# Substitutions in an antibody Fv directed at a Desulfovibrio MmcQ/YjbR protein

The target was an MmcQ/YjbR family DNA-binding protein from Desulfovibrio. Its modelled site lay mainly on strands and loops, with a small contribution from a helix, and mixed aromatic, aliphatic and basic side chains. All structures and effects on binding were computed, so they are plausible estimates rather than measurements.

Target sequence: MPARGAILAYVREKFGTEPEYPWARYPHYAVLRHQQGRKWYALIMDVPPDRLGLAGDGPVEIINLKSDGALDLLISGTPGILPAYHMDKRHWVSILLDGGITPEELFALIDASHALTGGRAGGPRRHRMPLAK

Starting Fv sequences: VH: QVQLQQSGPRLVRPSQTLSLTCAISGDSVSKAFVIWNWIRQSPSRGLEWLGYTILILPWLNDYAVSVKSRITVNPDTSRNQFTLQLNSVTPEDTALYYCARYDDLSVEEYWGQGTLVTVSS VL: QSALTQPASVSGSPGQSITISCTGTSSNIGANDRVSWYQQHPDKAPKVLLYYVNFLASGVSSRFSGSKSGNTASLTISGLQAEDQADYHCSSLDTSGRTVFGGGTKLTVL

HC and LC denote the binder's heavy and light chains, numbered sequentially along each chain rather than by an antibody scheme. Each mutant was made from, and compared with, the best design up to that point, called the baseline. The starting Fv, which could not be placed on the target with confidence, was the first baseline.

## 1. HC p.Asn61Leu

With p.Asn61Leu in CDR-H2, the predicted affinity for the target seemed lower than the baseline's. The substitution exchanged a polar amide for a hydrophobic side chain of similar size. Neither design had a reliable pose, so no contact could account for the decline, and HC Asn61 was kept.

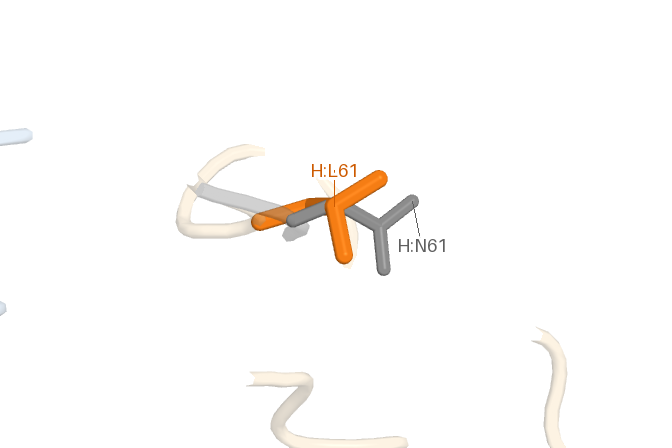
HC p.Asn61Leu is shown with the old binder laid onto the new pose, the old side chain gray and the new one orange; target residues, blue in close-ups, were too distant to draw. These views use one predicted model apiece and draw its polar contacts as dashes; a bond that most other predictions lack is treated as absent in the text.

## 2. LC p.Phe55Glu

Once p.Phe55Glu was made in CDR-L2, the binder was predicted to grip the target more loosely than the baseline did. An aromatic ring gave way to a negative charge, but the Fv's placement was uncertain before and after, leaving the cause unresolved. The substitution was dropped.

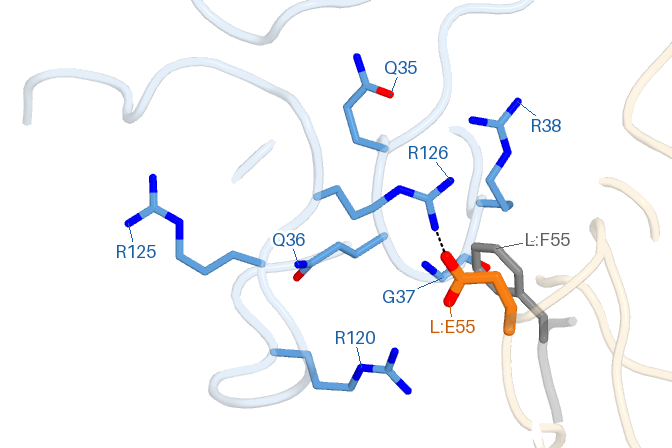
LC p.Phe55Glu is shown near target residues including Gly37, Arg38, Arg120, Arg125 and Arg126.

## 3. HC p.Ile56Gln

For the CDR-H2 mutant p.Ile56Gln, binding was expected to be weaker than the baseline's. Glutamine may have removed useful hydrophobic surface from the loop, although no trustworthy contacts were available to support that inference. HC Ile56 stayed.

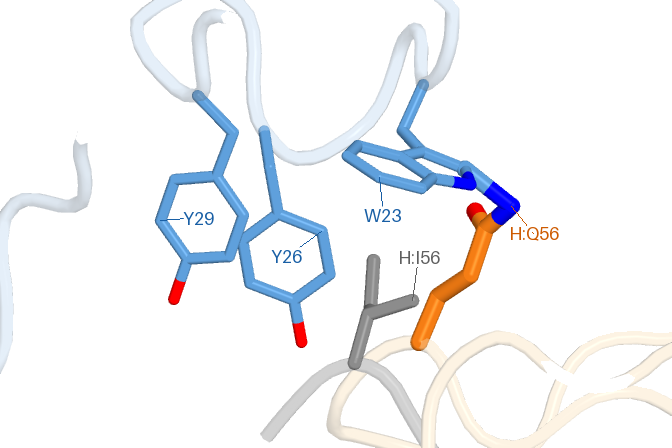
HC p.Ile56Gln is shown with target Trp23, Tyr26 and Tyr29.

## 4. HC p.Leu55Tyr

The computed binding call for p.Leu55Tyr, also in CDR-H2, was a loss. Tyrosine brought a larger, flatter side chain with a polar tip. Whether size or polarity mattered could not be judged without a dependable model of either complex, and the leucine was retained.

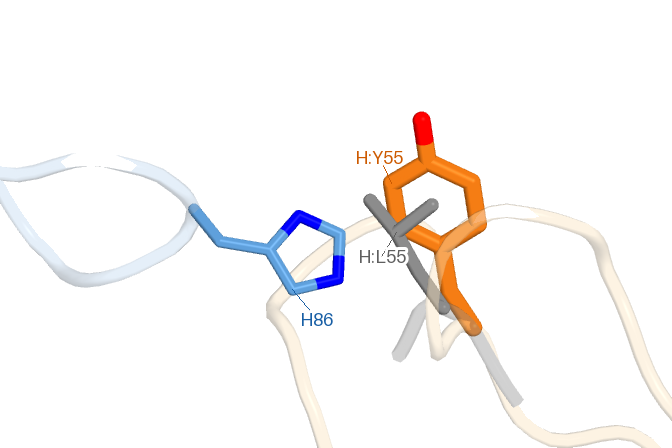
HC p.Leu55Tyr appears beside target His86.

## 5. HC p.Asn61Glu

Predicted binding after p.Asn61Glu in CDR-H2 was, tentatively, reduced. The pose remained undefined. Since both a hydrophobic and an acidic replacement had fared worse, asparagine may have suited the local conformation of the binder. The baseline did not change.

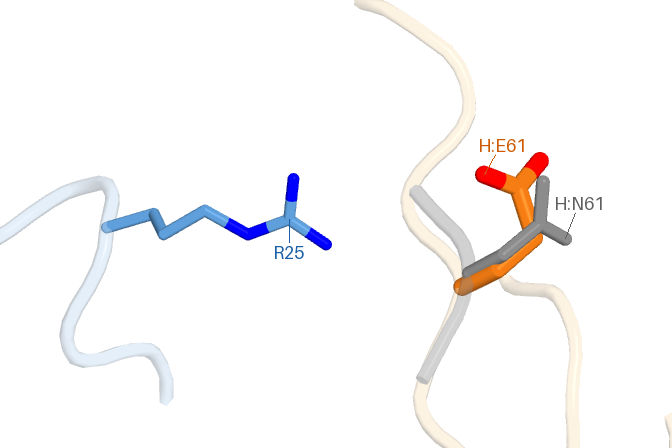
HC p.Asn61Glu is shown with target Arg25.

## 6. HC p.Leu60Phe

Versus the baseline, the CDR-H2 mutant p.Leu60Phe was modelled as probably the weaker binder. Phenylalanine preserved hydrophobic character while adding bulk and a rigid ring. Shape may therefore have mattered, but neither complex was defined well enough to tell. The mutant was set aside.

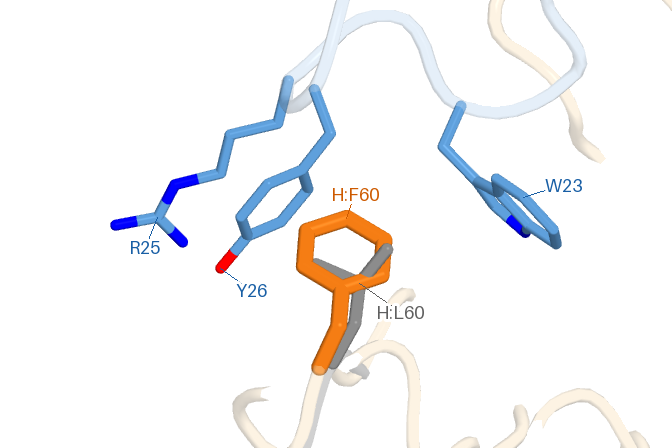
HC p.Leu60Phe appears with target Trp23, Arg25 and Tyr26.

## 7. HC p.Ser106Gly

The computed affinity of the CDR-H3 mutant p.Ser106Gly appeared lower than that of the baseline. Glycine removed a small polar side chain and may have made the loop more flexible. With the binding geometry still unsettled, contacts offered no explanation, and the starting Fv remained the baseline.

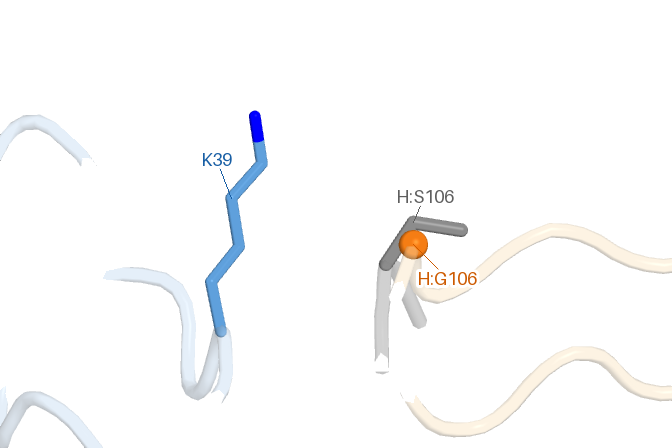
HC p.Ser106Gly is shown with target Lys39.

## 8. HC p.Ser106Glu

Once p.Ser106Glu was made at the same CDR-H3 position, the binder was predicted to hold the target more tightly than the baseline did. No partner could be reliably assigned to the serine, whereas HC Glu106 formed a salt bridge with Lys39 in a target loop.

Glutamate plausibly supplied both the reach and the negative charge to engage this lysine, which neither serine nor glycine could offer. This mutant became the baseline.

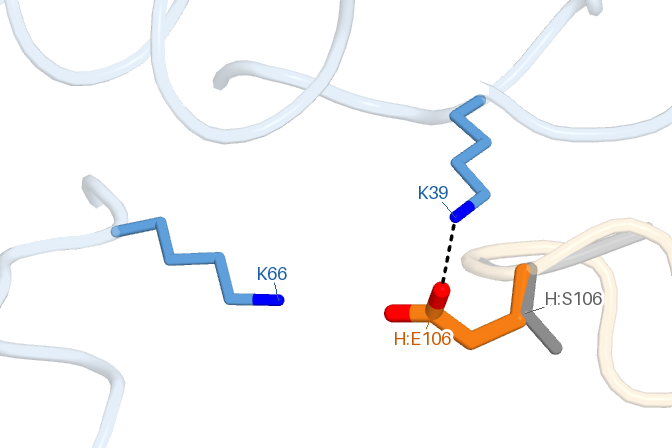
HC p.Ser106Glu is shown with target Lys39 and Lys66.

## 9. LC p.Asn54Tyr

For p.Asn54Tyr in CDR-L2, binding was expected to be about on par with the baseline's. LC Asn54 had used both its backbone and its side chain to hydrogen-bond to the backbone of target His127. The tyrosine lost those bonds and only grazed target Arg125 and His127.

These bonds near the target's C terminus therefore seemed to contribute little, as can happen when water serves as an equally good partner. The substitution was not carried forward.

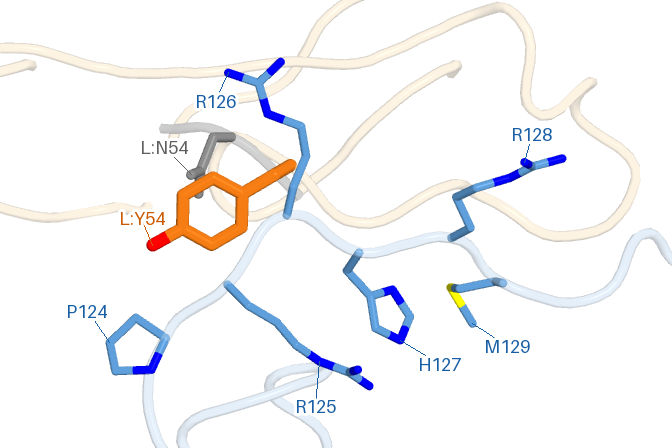
LC p.Asn54Tyr appears alongside the target segment from Pro124 to Met129.

## 10. HC p.Pro58Glu

The binding call for p.Pro58Glu in CDR-H2 was a large predicted gain. HC Pro58 had rested against target Tyr26. The glutamate instead had a backbone hydrogen bond to Tyr26 and a salt bridge with Arg51 on a target helix.

The pose also shifted. HC Ile56 traded a backbone hydrogen bond to target Tyr29 for packing against that residue, HC Leu57 settled onto target Tyr26, and HC Ile54 lost contact with target Trp23. Replacing proline frees a backbone amide and relaxes a conformational restraint, so the gain may have reflected a reseated loop as well as the new charge pair. The mutant, now carrying both HC glutamates, became the baseline.

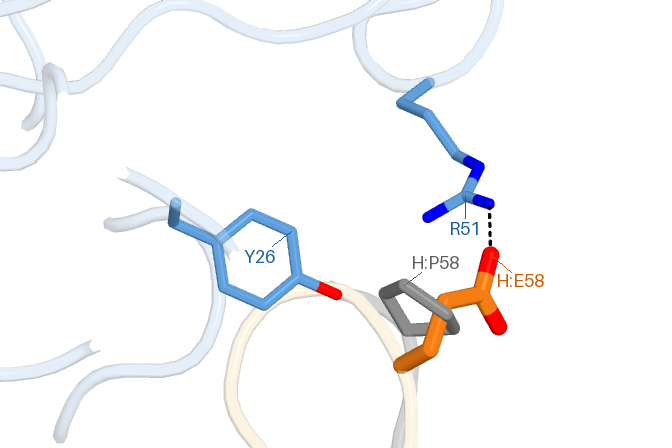
HC p.Pro58Glu is shown with target Tyr26 and Arg51.

## 11. LC p.Phe55Val

Modelled binding after p.Phe55Val in CDR-L2 was, tentatively, improved. LC Phe55 had lain against target Gly37, Arg38 and Arg128. The valine kept only the contact with Gly37, and the Fv moved on the target.

The lost contacts did not explain the improvement, but a compact hydrophobic residue may have let the Fv sit more comfortably against this loop. Glutamate had fared worse here, albeit in the starting background, suggesting that removing the ring was not enough in itself. LC Val55 was added to the baseline.

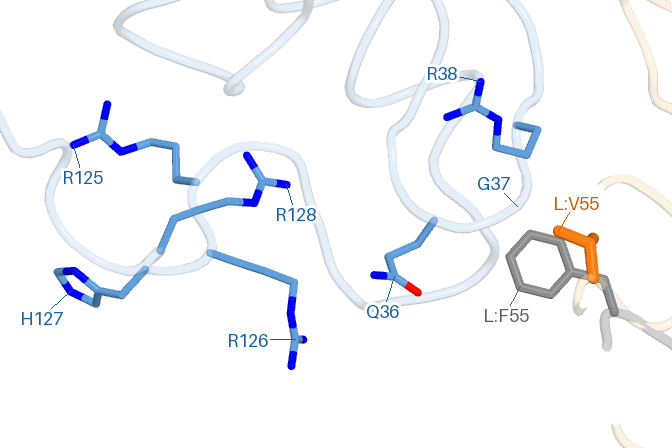
LC p.Phe55Val appears with target Gln36 to Arg38 and Arg125 to Arg128.

## 12. HC p.Phe33Ile

Against the baseline, the CDR-H1 mutant p.Phe33Ile was predicted to be probably the weaker binder. HC Phe33 had spanned a hydrophobic patch formed by target Trp23, Trp40, Leu43, Met45 and Met87. Isoleucine reached only the tryptophans.

HC Ile56 gained a backbone hydrogen bond to target His86, but this apparently did not compensate. The broad ring seemed better able to fill the patch, and it was retained.

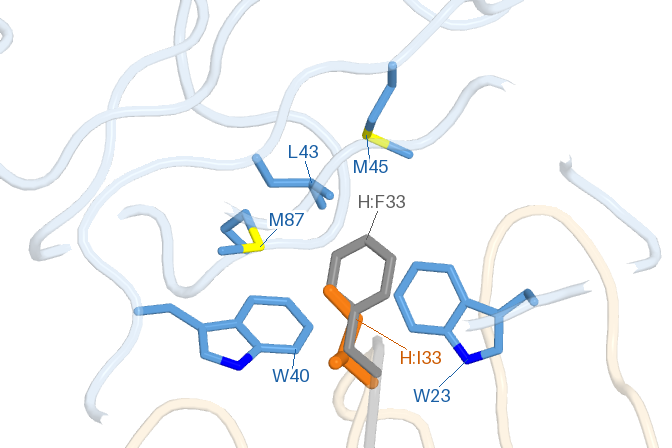
HC p.Phe33Ile is shown among target Trp23, Trp40, Leu43, Met45 and Met87.

## 13. HC p.Leu105Ile

Seemingly, p.Leu105Ile in CDR-H3 left the predicted affinity about the same as the baseline's. Both isomers nestled against target Trp40, Met87 and Trp92, and both made a main-chain hydrogen bond with the Trp40 backbone.

Elsewhere, target His86 gained packing from HC Phe33 and a backbone hydrogen bond from HC Ile56, while losing its main-chain bond with HC Ala32. HC Leu60 also parted from target Tyr26. These changes may have roughly cancelled, and the position appeared to tolerate either branching pattern. The baseline kept HC Leu105.

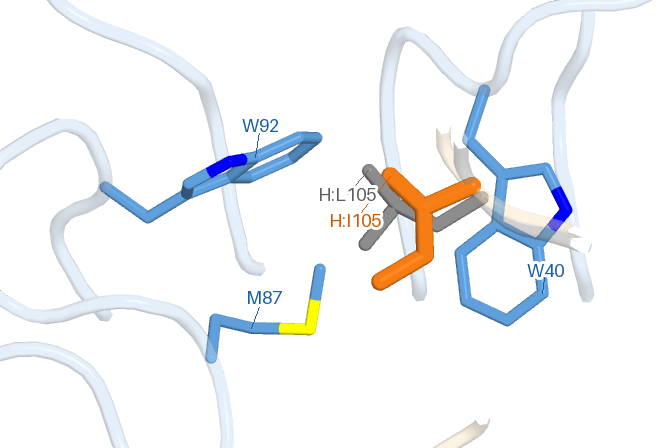
HC p.Leu105Ile is shown with target Trp40, Met87 and Trp92.

## 14. HC p.Leu57Phe

With p.Leu57Phe in place in CDR-H2, the binder was expected to grip the target more loosely than the baseline did. HC Leu57 had contacted target Tyr26, Val47, Pro48, Arg51 and Tyr85, with a backbone hydrogen bond to Arg51. Phenylalanine lost that bond and the Val47 contact.

The backbone hydrogen bonds from HC Glu58 to target Tyr26 and from HC Ala32 to target His86 also disappeared, as did the packing of HC Phe33 against target Met45. HC Ile56 gained a backbone bond to His86. The ring was probably too bulky for the space that leucine had occupied and disturbed its neighbours. The substitution was not adopted.

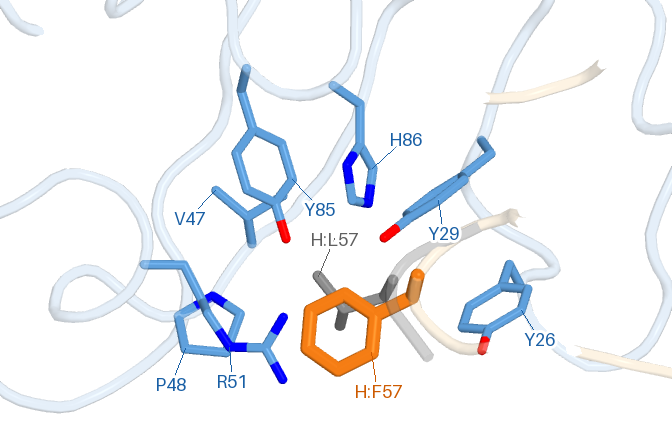
HC p.Leu57Phe appears with target residues including Tyr26, Val47, Pro48, Arg51 and Tyr85.

## The best design and the target's preferences

The best design was mutant 11, which combined HC p.Ser106Glu, HC p.Pro58Glu and LC p.Phe55Val. It was predicted to bind far better than the starting Fv, and its interface was modelled with confidence.

Final Fv sequences: VH: QVQLQQSGPRLVRPSQTLSLTCAISGDSVSKAFVIWNWIRQSPSRGLEWLGYTILILEWLNDYAVSVKSRITVNPDTSRNQFTLQLNSVTPEDTALYYCARYDDLEVEEYWGQGTLVTVSS VL: QSALTQPASVSGSPGQSITISCTGTSSNIGANDRVSWYQQHPDKAPKVLLYYVNVLASGVSSRFSGSKSGNTASLTISGLQAEDQADYHCSSLDTSGRTVFGGGTKLTVL

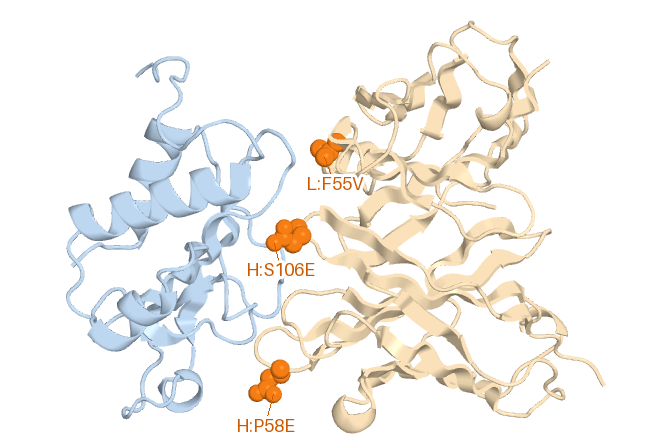
The whole final complex is shown with the target pale blue, the binder pale orange and the side chains that differ from the start as orange spheres.

The predictions favored a hydrophobic core supplied by the heavy chain: an aromatic ring at HC 33 for the tryptophan and methionine patch, leucine at HC 57 near target Val47 and Tyr85, and leucine or isoleucine at HC 105 against target Trp40. HC Leu55, Ile56 and Leu60 extended this packing.

Around that core, they favored acidic side chains paired with particular basic target residues, HC Glu58 with Arg51 and HC Glu106 with Lys39. HC Asp104 paired similarly with target Arg33, although it was never varied. The light chain played a smaller part, with LC Tyr52 contacting target Arg33 and Arg38, and a compact hydrophobic residue preferred at LC 55.

The predictions argued against trading the HC 33 ring for isoleucine, placing a ring at HC 57, or keeping proline at HC 58. On weaker evidence, from mutants without reliable poses, they also disfavored aromatic residues at HC 55 and 60, glutamine at HC 56, leucine or glutamate at HC 61, glycine at HC 106 and glutamate at LC 55. Added negative charge was favored only where it formed a modelled salt bridge.